Target, a VRR-NUC domain protein from Gemmata sp. SH-PL17: MLTQAGVNPVLGLSEAKFQSKVTALATAEGWEWFHVYDSRLCPAGFPDLVVIRTGVLVVAELKVGRNKTTADQEKWLALFESIAGTRVFRWRPEHWFAIYAELTGKRN

Starting nanobody, numbered sequentially rather than by an antibody scheme: QVQLVESGGALVQPGGSLRLSCAASGFTSSDIIVRWYRQAPGKEREWVAGMIVGEGYTSYEDSVKGRFTISRDDARNTVYLQMNSLKPEDTAVYYCNVFLDRNYWGQGTQVTVSS

Predicted starting complex, target first:
């Protein structure tokens, strides 16, 4: 399902289900991750998803439909991107094959 | 409640094979993510292999691809790591891990590859 050729498994999913597919792939590929479940207790705009393994940090906003990143979210993404070795993304379901490539790519 | 018990670790010569087992109890879900990690002395624990049960998805760290195979026996609720063409650099304590609501770890099993 996650690797089915020519089929995007996350098109049309809710944000929660899209996130679940992304984190399931990350987990199986040996990443550690953190997702903000209660933004009321966090600084405004902190990224939805942080994914890390030795030497590699990936930070992503996950959006579906017409939802857009906020100014606070863009501020955080720019700060993270300023750190060498950090990759920053604004992921949507239509980006699935790029997401897959990022999370399954070379470890060294 | 959730328990993972690894077994099968041994001393083997380079080129040899071992099969590690991870017996799981305290859950029955077929939609789980299972991983194998290893830790050599003085080194950080590293991911070796992962499986999304129910999806048919498996993945391996580059240095073990083609040599190691992760699998599961759903009837026995047991996960395996078949290790072939073993090398001295595979020497480590091997841990199984199940991701459910959180990470659950076994106690580890020692694999030593030495002539």

The site centres on a helical stretch of the target from Lys21 to Glu29, continuing through a loop into the strand residues Glu32 and Trp33. The target's N-terminus and the region from Tyr100 to Arg107 border it. All structures and outcomes here are computational predictions, with no experimental measurements behind them. Each mutant changes one nanobody residue in the current lead, which at first is the starting design.

## Mutant 1: I52F

Would I52F be considered an affinity-maturing change?

Result: No, it sharply erodes predicted affinity. In the lead, Ile52 of CDR2 rests against the target's Ala24 and Ala28, while the mutant has no reliable placement on the target. Alanines let a partner come very close to a helix, and an aromatic ring probably needs more room than this fit leaves.

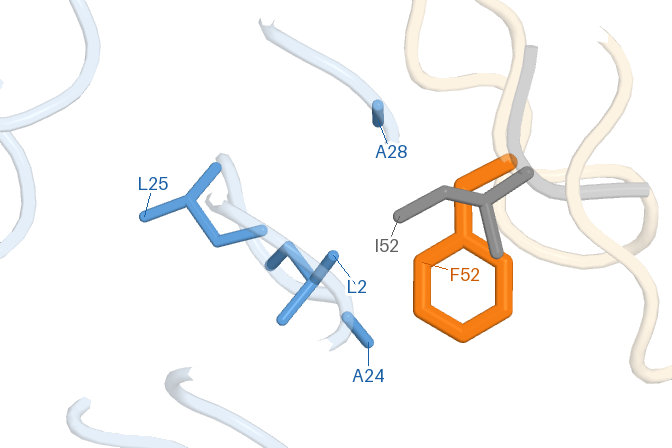
I52F near target Leu2, Ala24, Leu25 and Ala28, with the old side chain gray, the new one orange and target residues blue. The close-ups each come from a single predicted structure, whose polar contacts are dashed; a bond that most other predictions lack is treated as absent in the text.

## Mutant 2: E55Q

If E55Q were made, would binding to the target suffer?

Result: Yes, binding is predicted to suffer. Glu55 in CDR2 forms a salt bridge with the target's Lys21. Glutamine only grazes Met1, Leu2 and Lys21, and the nanobody shifts. Since the two side chains are almost the same shape, the missing charge is the likely cause.

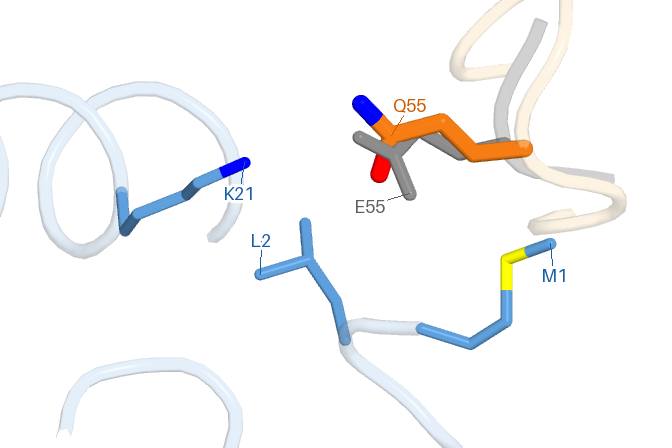
E55Q beside target Met1, Leu2 and Lys21.

## Mutant 3: I33L

What happens to binding if we go with I33L?

Result: Predicted binding gets much weaker. Ile33 in CDR1 nestles against the target's Ala24, Thr27 and Ala28, but with leucine the complex becomes uncertain. Leucine has the same volume and branches one carbon farther from the backbone, so shape appears to matter here.

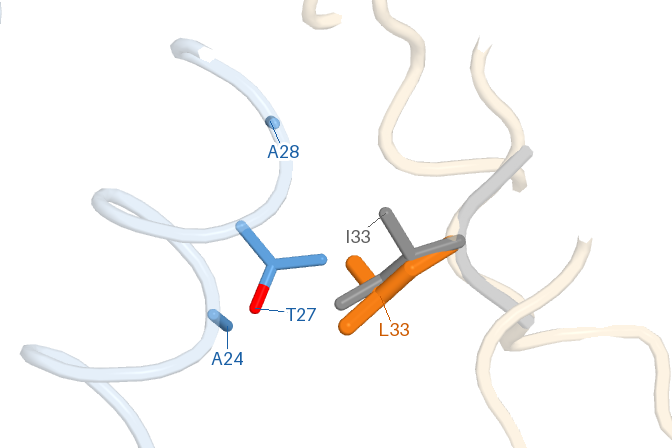
I33L beside target Ala24, Thr27 and Ala28.

## Mutant 4: R35E

Does R35E improve binding, or is it a liability?

Result: It is a major liability in the prediction. Arg35 in CDR1 lies against the target's Thr27, hydrogen-bonds to its backbone and forms a salt bridge with Glu32. The mutant yields no dependable binding mode, plausibly because glutamate cannot donate that hydrogen bond and would repel Glu32.

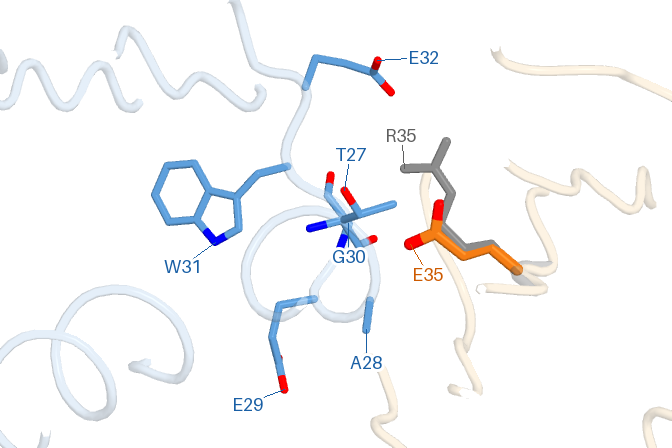
R35E laid onto the earlier design's pose, near target Thr27, Trp31 and Glu32.

## Mutant 5: S59D

Does S59D reduce binding to the target?

Result: Yes, it greatly reduces predicted binding. Ser59 in CDR2 hydrogen-bonds to the target's Glu29. Aspartate would replace that small donor with a negative charge facing another negative charge, which may be why no convincing complex emerges.

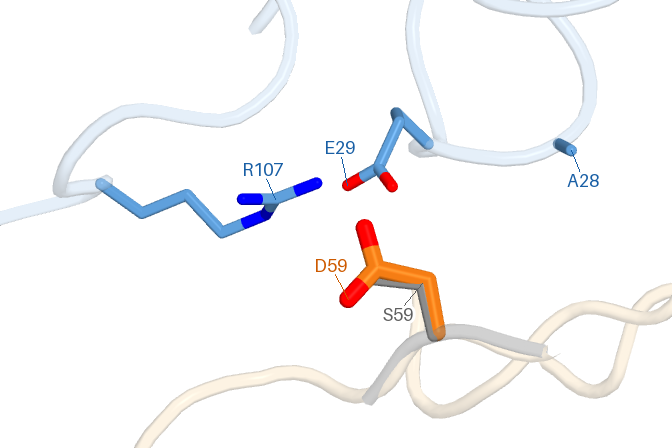
S59D laid onto the earlier design's pose, near target Ala28, Glu29 and Arg107.

## Mutant 6: I33V

Would I33V be considered an affinity-maturing change?

Result: Yes, it matures predicted affinity. Valine keeps isoleucine's contacts with the target's Ala24, Thr27 and Ala28. The pose adjusts, and the nanobody's Arg35 gains a hydrogen bond to the backbone of target Trp31. Unlike leucine, valine preserves the branch next to the backbone, and being shorter than isoleucine may let the surfaces settle together. I33V is carried forward in the new lead.

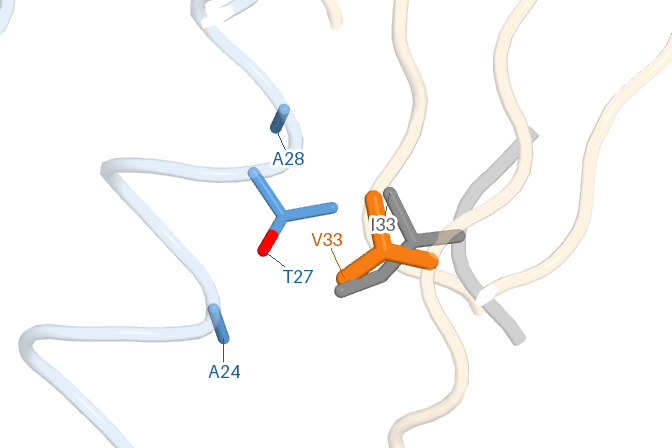
I33V beside target Ala24, Thr27 and Ala28.

## Mutant 7: R35A

If R35A were made, would binding to the target suffer?

Result: Yes, predicted binding would suffer badly. The lead's Arg35 touches the target's Thr27, bonds to the Trp31 backbone and pairs with Glu32. Alanine can make neither polar interaction, and the mutant cannot be placed with confidence. No repulsive charge is introduced this time, so losing arginine seems to be damaging in itself.

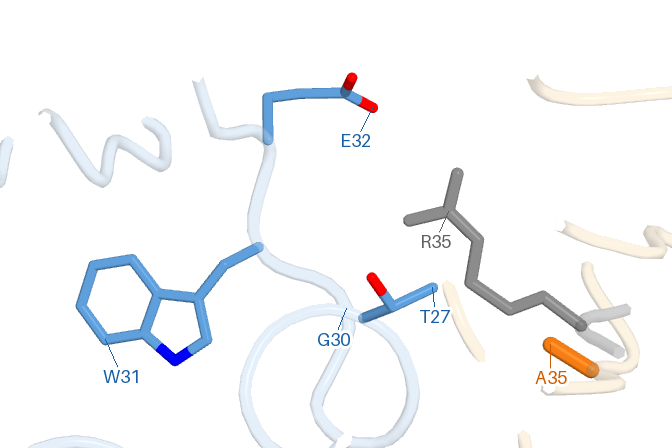
R35A near target Thr27, Gly30, Trp31 and Glu32.

## Mutant 8: I52L

What happens to binding if we go with I52L?

Result: Binding is expected to get far weaker. In the current lead, Ile52 contacts the target's Leu2 as well as Ala24 and Ala28. Leucine, like phenylalanine, leaves the binding mode unresolved. Extra volume cannot explain both, but each lacks isoleucine's branch next to the backbone, which suggests a shape requirement.

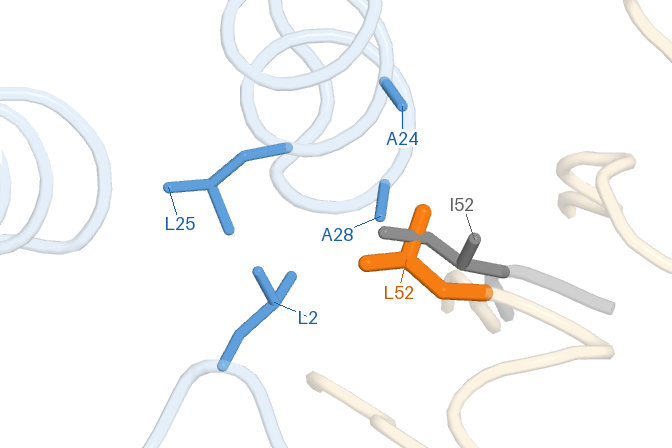
I52L near target Leu2, Ala24, Leu25 and Ala28.

## Mutant 9: Y57W

Does Y57W improve binding, or is it a liability?

Result: It is predicted to be a serious liability. Tyr57 in CDR2 lies among the target's Leu2, Leu25, Ala28, Glu29 and Tyr100, and hydrogen-bonds to Glu29. Tryptophan gives no trustworthy pose. It is still aromatic, but its larger ring system and differently placed donor probably cannot reproduce both the fit and the bond.

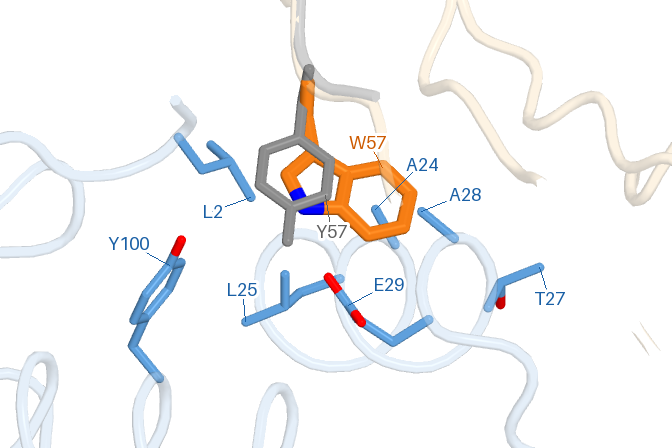
Y57W laid onto the earlier design's pose, near target Leu2, Leu25, Ala28, Glu29 and Tyr100.

## Mutant 10: G54I

Does G54I reduce binding to the target?

Result: No, it increases predicted binding. Neither glycine nor isoleucine at this CDR2 position touches the target consistently, although the framework's Trp47 gains a hydrogen bond to the backbone of target Ala28. Replacing a flexible glycine might steady the loop, but the contacts do not establish a cause. G54I joins I33V in the lead.

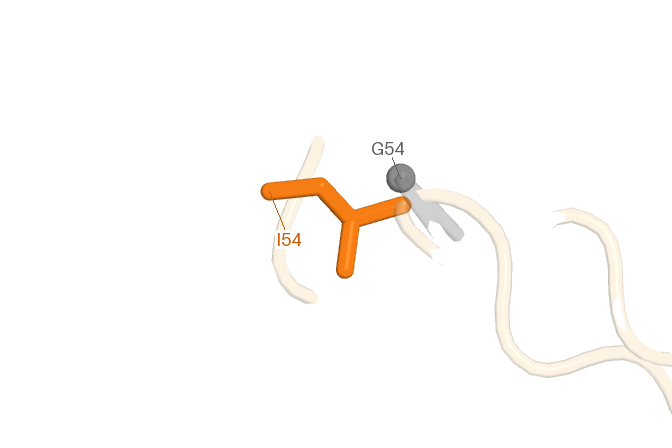
G54I, with no target residue close enough to be drawn.

## Mutant 11: R35W

Would R35W be considered an affinity-maturing change?

Result: No, predicted affinity erodes severely. Here the lead's Arg35 contacts the target's Thr27, bonds to its backbone and pairs with Glu32. Tryptophan offers bulk and a donor, yet produces no credible complex. Together with glutamate and alanine, this points to a need for arginine's reach and positive charge.

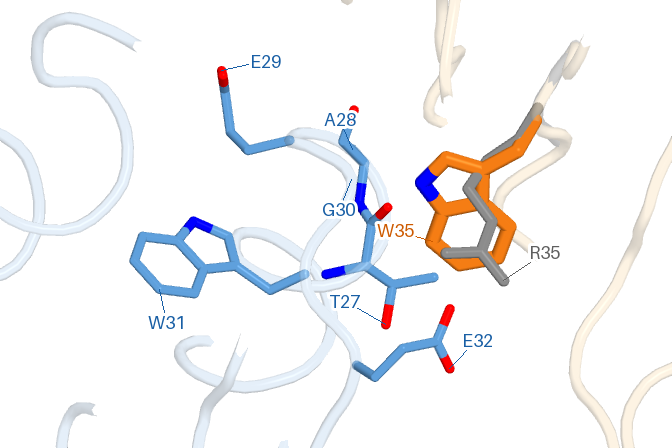
R35W laid onto the earlier design's pose, near target Thr27, Trp31 and Glu32.

## Mutant 12: E55W

If E55W were made, would binding to the target suffer?

Result: Yes, modelled binding would suffer. Glu55 touches the target's Leu2 and forms its salt bridge with Lys21, whereas tryptophan only leans against the two. Elsewhere, the nanobody's Arg35 loses its salt bridge to Glu32, and its Trp47 loses touch with Arg107. As with glutamine, a neutral residue seems a poor substitute for the charge pair.

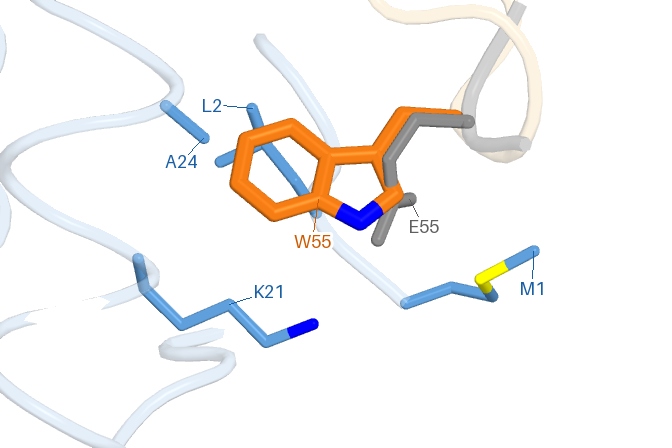
E55W near target Met1, Leu2, Lys21 and Ala24.

## Mutant 13: F99R

What happens to binding if we go with F99R?

Result: Predicted binding improves. Phe99 in CDR3 sits against the target's Thr27 and Trp33. Arginine gives up Thr27 but stays against Trp33 and adds a hydrogen bond to its backbone, while the nanobody's Asn103 gains one to target Glu32. A long side chain with a polar tip appears to suit this strand, offering both surface contact and donors. The lead becomes I33V+G54I+F99R.

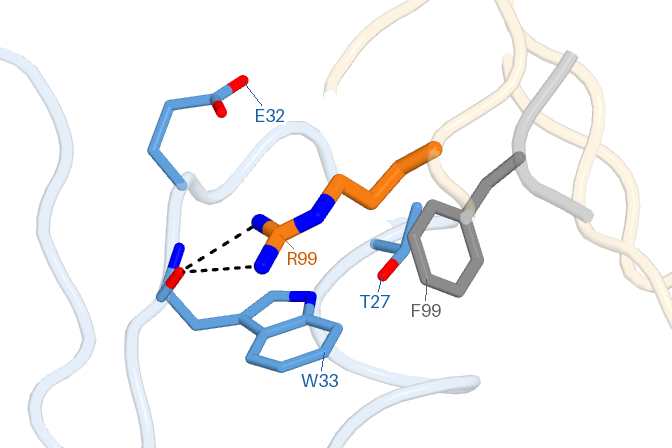
F99R beside target Thr27, Glu32 and Trp33.

## Mutant 14: G50F

Does G50F improve binding, or is it a liability?

Result: It is a large predicted liability. Gly50 in CDR2 just brushes the target's Ala28, and with phenylalanine the nanobody finds no well-defined position. A faint contact need not mean spare room: the helix may pass too close to admit a ring.

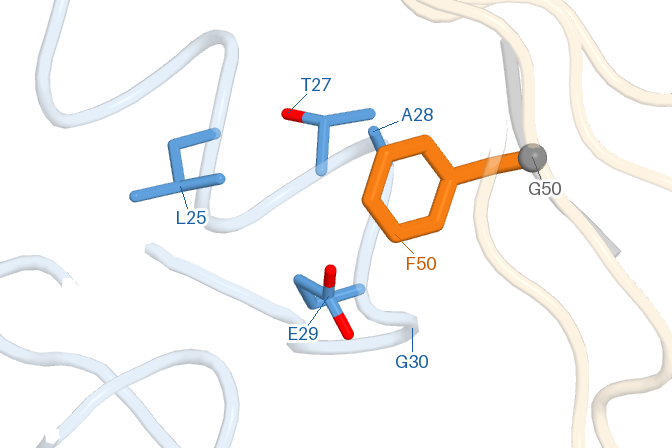
G50F laid onto the earlier design's pose, near target Thr27, Ala28, Glu29 and Gly30.

## Mutant 15: R99N

Does R99N reduce binding to the target?

Result: Yes, computed binding falls steeply. Asparagine touches the target's Thr27 but loses both arginine's contact with Trp33 and its backbone hydrogen bond there. The bonds from nanobody Arg35 to the Thr27 backbone and from nanobody Asn103 to Glu32 also disappear. Polarity alone seems insufficient, as asparagine is probably too short to reach Trp33, which phenylalanine and arginine both do.

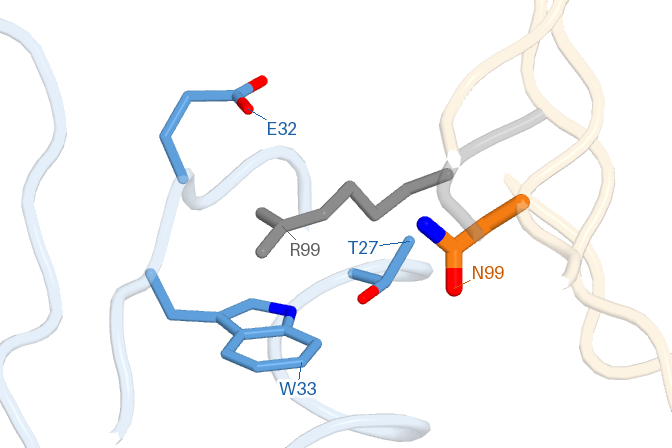
R99N beside target Thr27, Glu32 and Trp33.

## Mutant 16: G50T

Would G50T be considered an affinity-maturing change?

Result: No, it heavily erodes predicted affinity. Glycine's light touch on the target's Ala28 again gives way to an uncertain complex. Threonine is much smaller than phenylalanine, so even a modest side chain may crowd the helix or disturb the nanobody's own backbone.

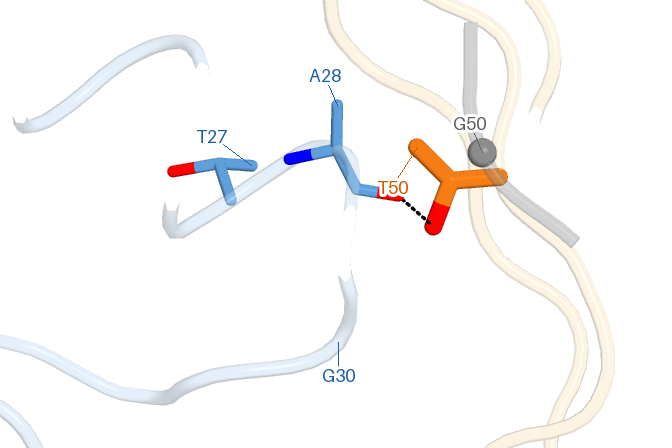
G50T near target Thr27, Ala28 and Gly30.

## Mutant 17: S59K

If S59K were made, would binding to the target suffer?

Result: Yes, binding is expected to suffer, though less than it did with aspartate. Lysine lies against the target's Glu29, but serine's hydrogen bond is lost and no salt bridge replaces it. Opposite charges need suitable geometry to pair, and this position seems to prefer a short, neutral donor.

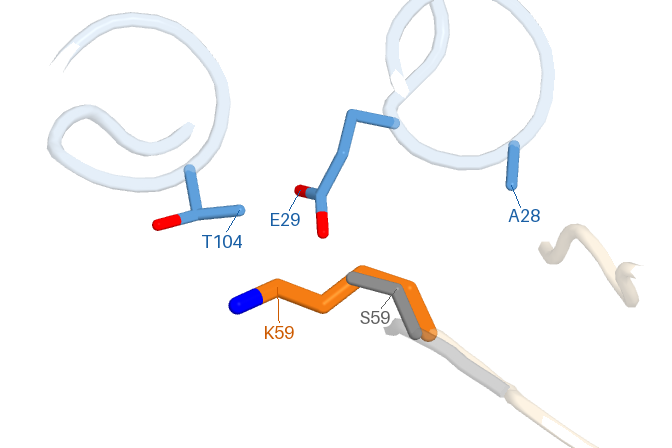
S59K near target Ala28, Glu29 and Thr104.

## What this target wants

The best design is I33V+G54I+F99R, with a confidently modelled interface and predicted binding far better than that of the starting nanobody.

Final sequence: QVQLVESGGALVQPGGSLRLSCAASGFTSSDIVVRWYRQAPGKEREWVAGMIVIEGYTSYEDSVKGRFTISRDDARNTVYLQMNSLKPEDTAVYYCNVRLDRNYWGQGTQVTVSS

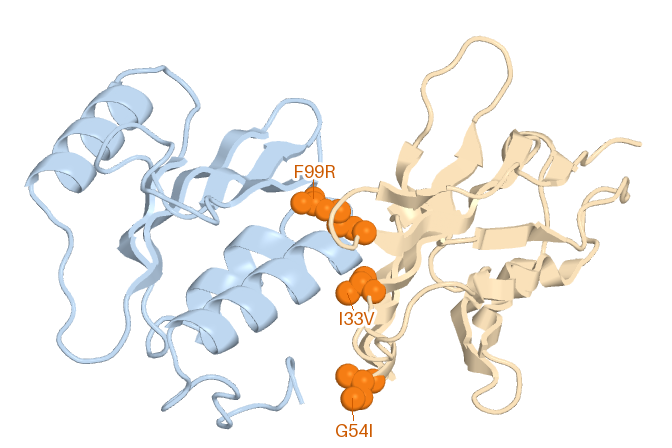
The final complex, with the target pale blue, the nanobody pale orange and side chains that differ from the start shown as orange spheres.

Against the target's Ala24, Thr27 and Ala28, the predictions favor compact hydrophobic residues that branch next to the backbone: Val33 and Ile52 on the nanobody, with Gly50 leaving room nearby. They also favor the nanobody's Ile54 over glycine, although it makes no steady contact.

Around that patch, they favor closely matched polar partners. The nanobody's Arg35 pairs with target Glu32 and bonds to the Thr27 and Trp31 backbones, its Glu55 pairs with Lys21, and its Arg99 reaches Trp33. Its Tyr57 supplies an aromatic face and, like Ser59, a hydroxyl for target Glu29. The nanobody's Tyr37 and Asn103 also bond to Glu32, and its Trp47 covers Ala28 to Gly30 and Arg107, but these three positions are untested.

The changes to avoid in the nanobody, according to the predictions, are leucine at 33 or 52, larger rings at 52 or 57, added bulk at 50, loss of the charge at 35 or 55, a charged residue at 59, and a short side chain at 99.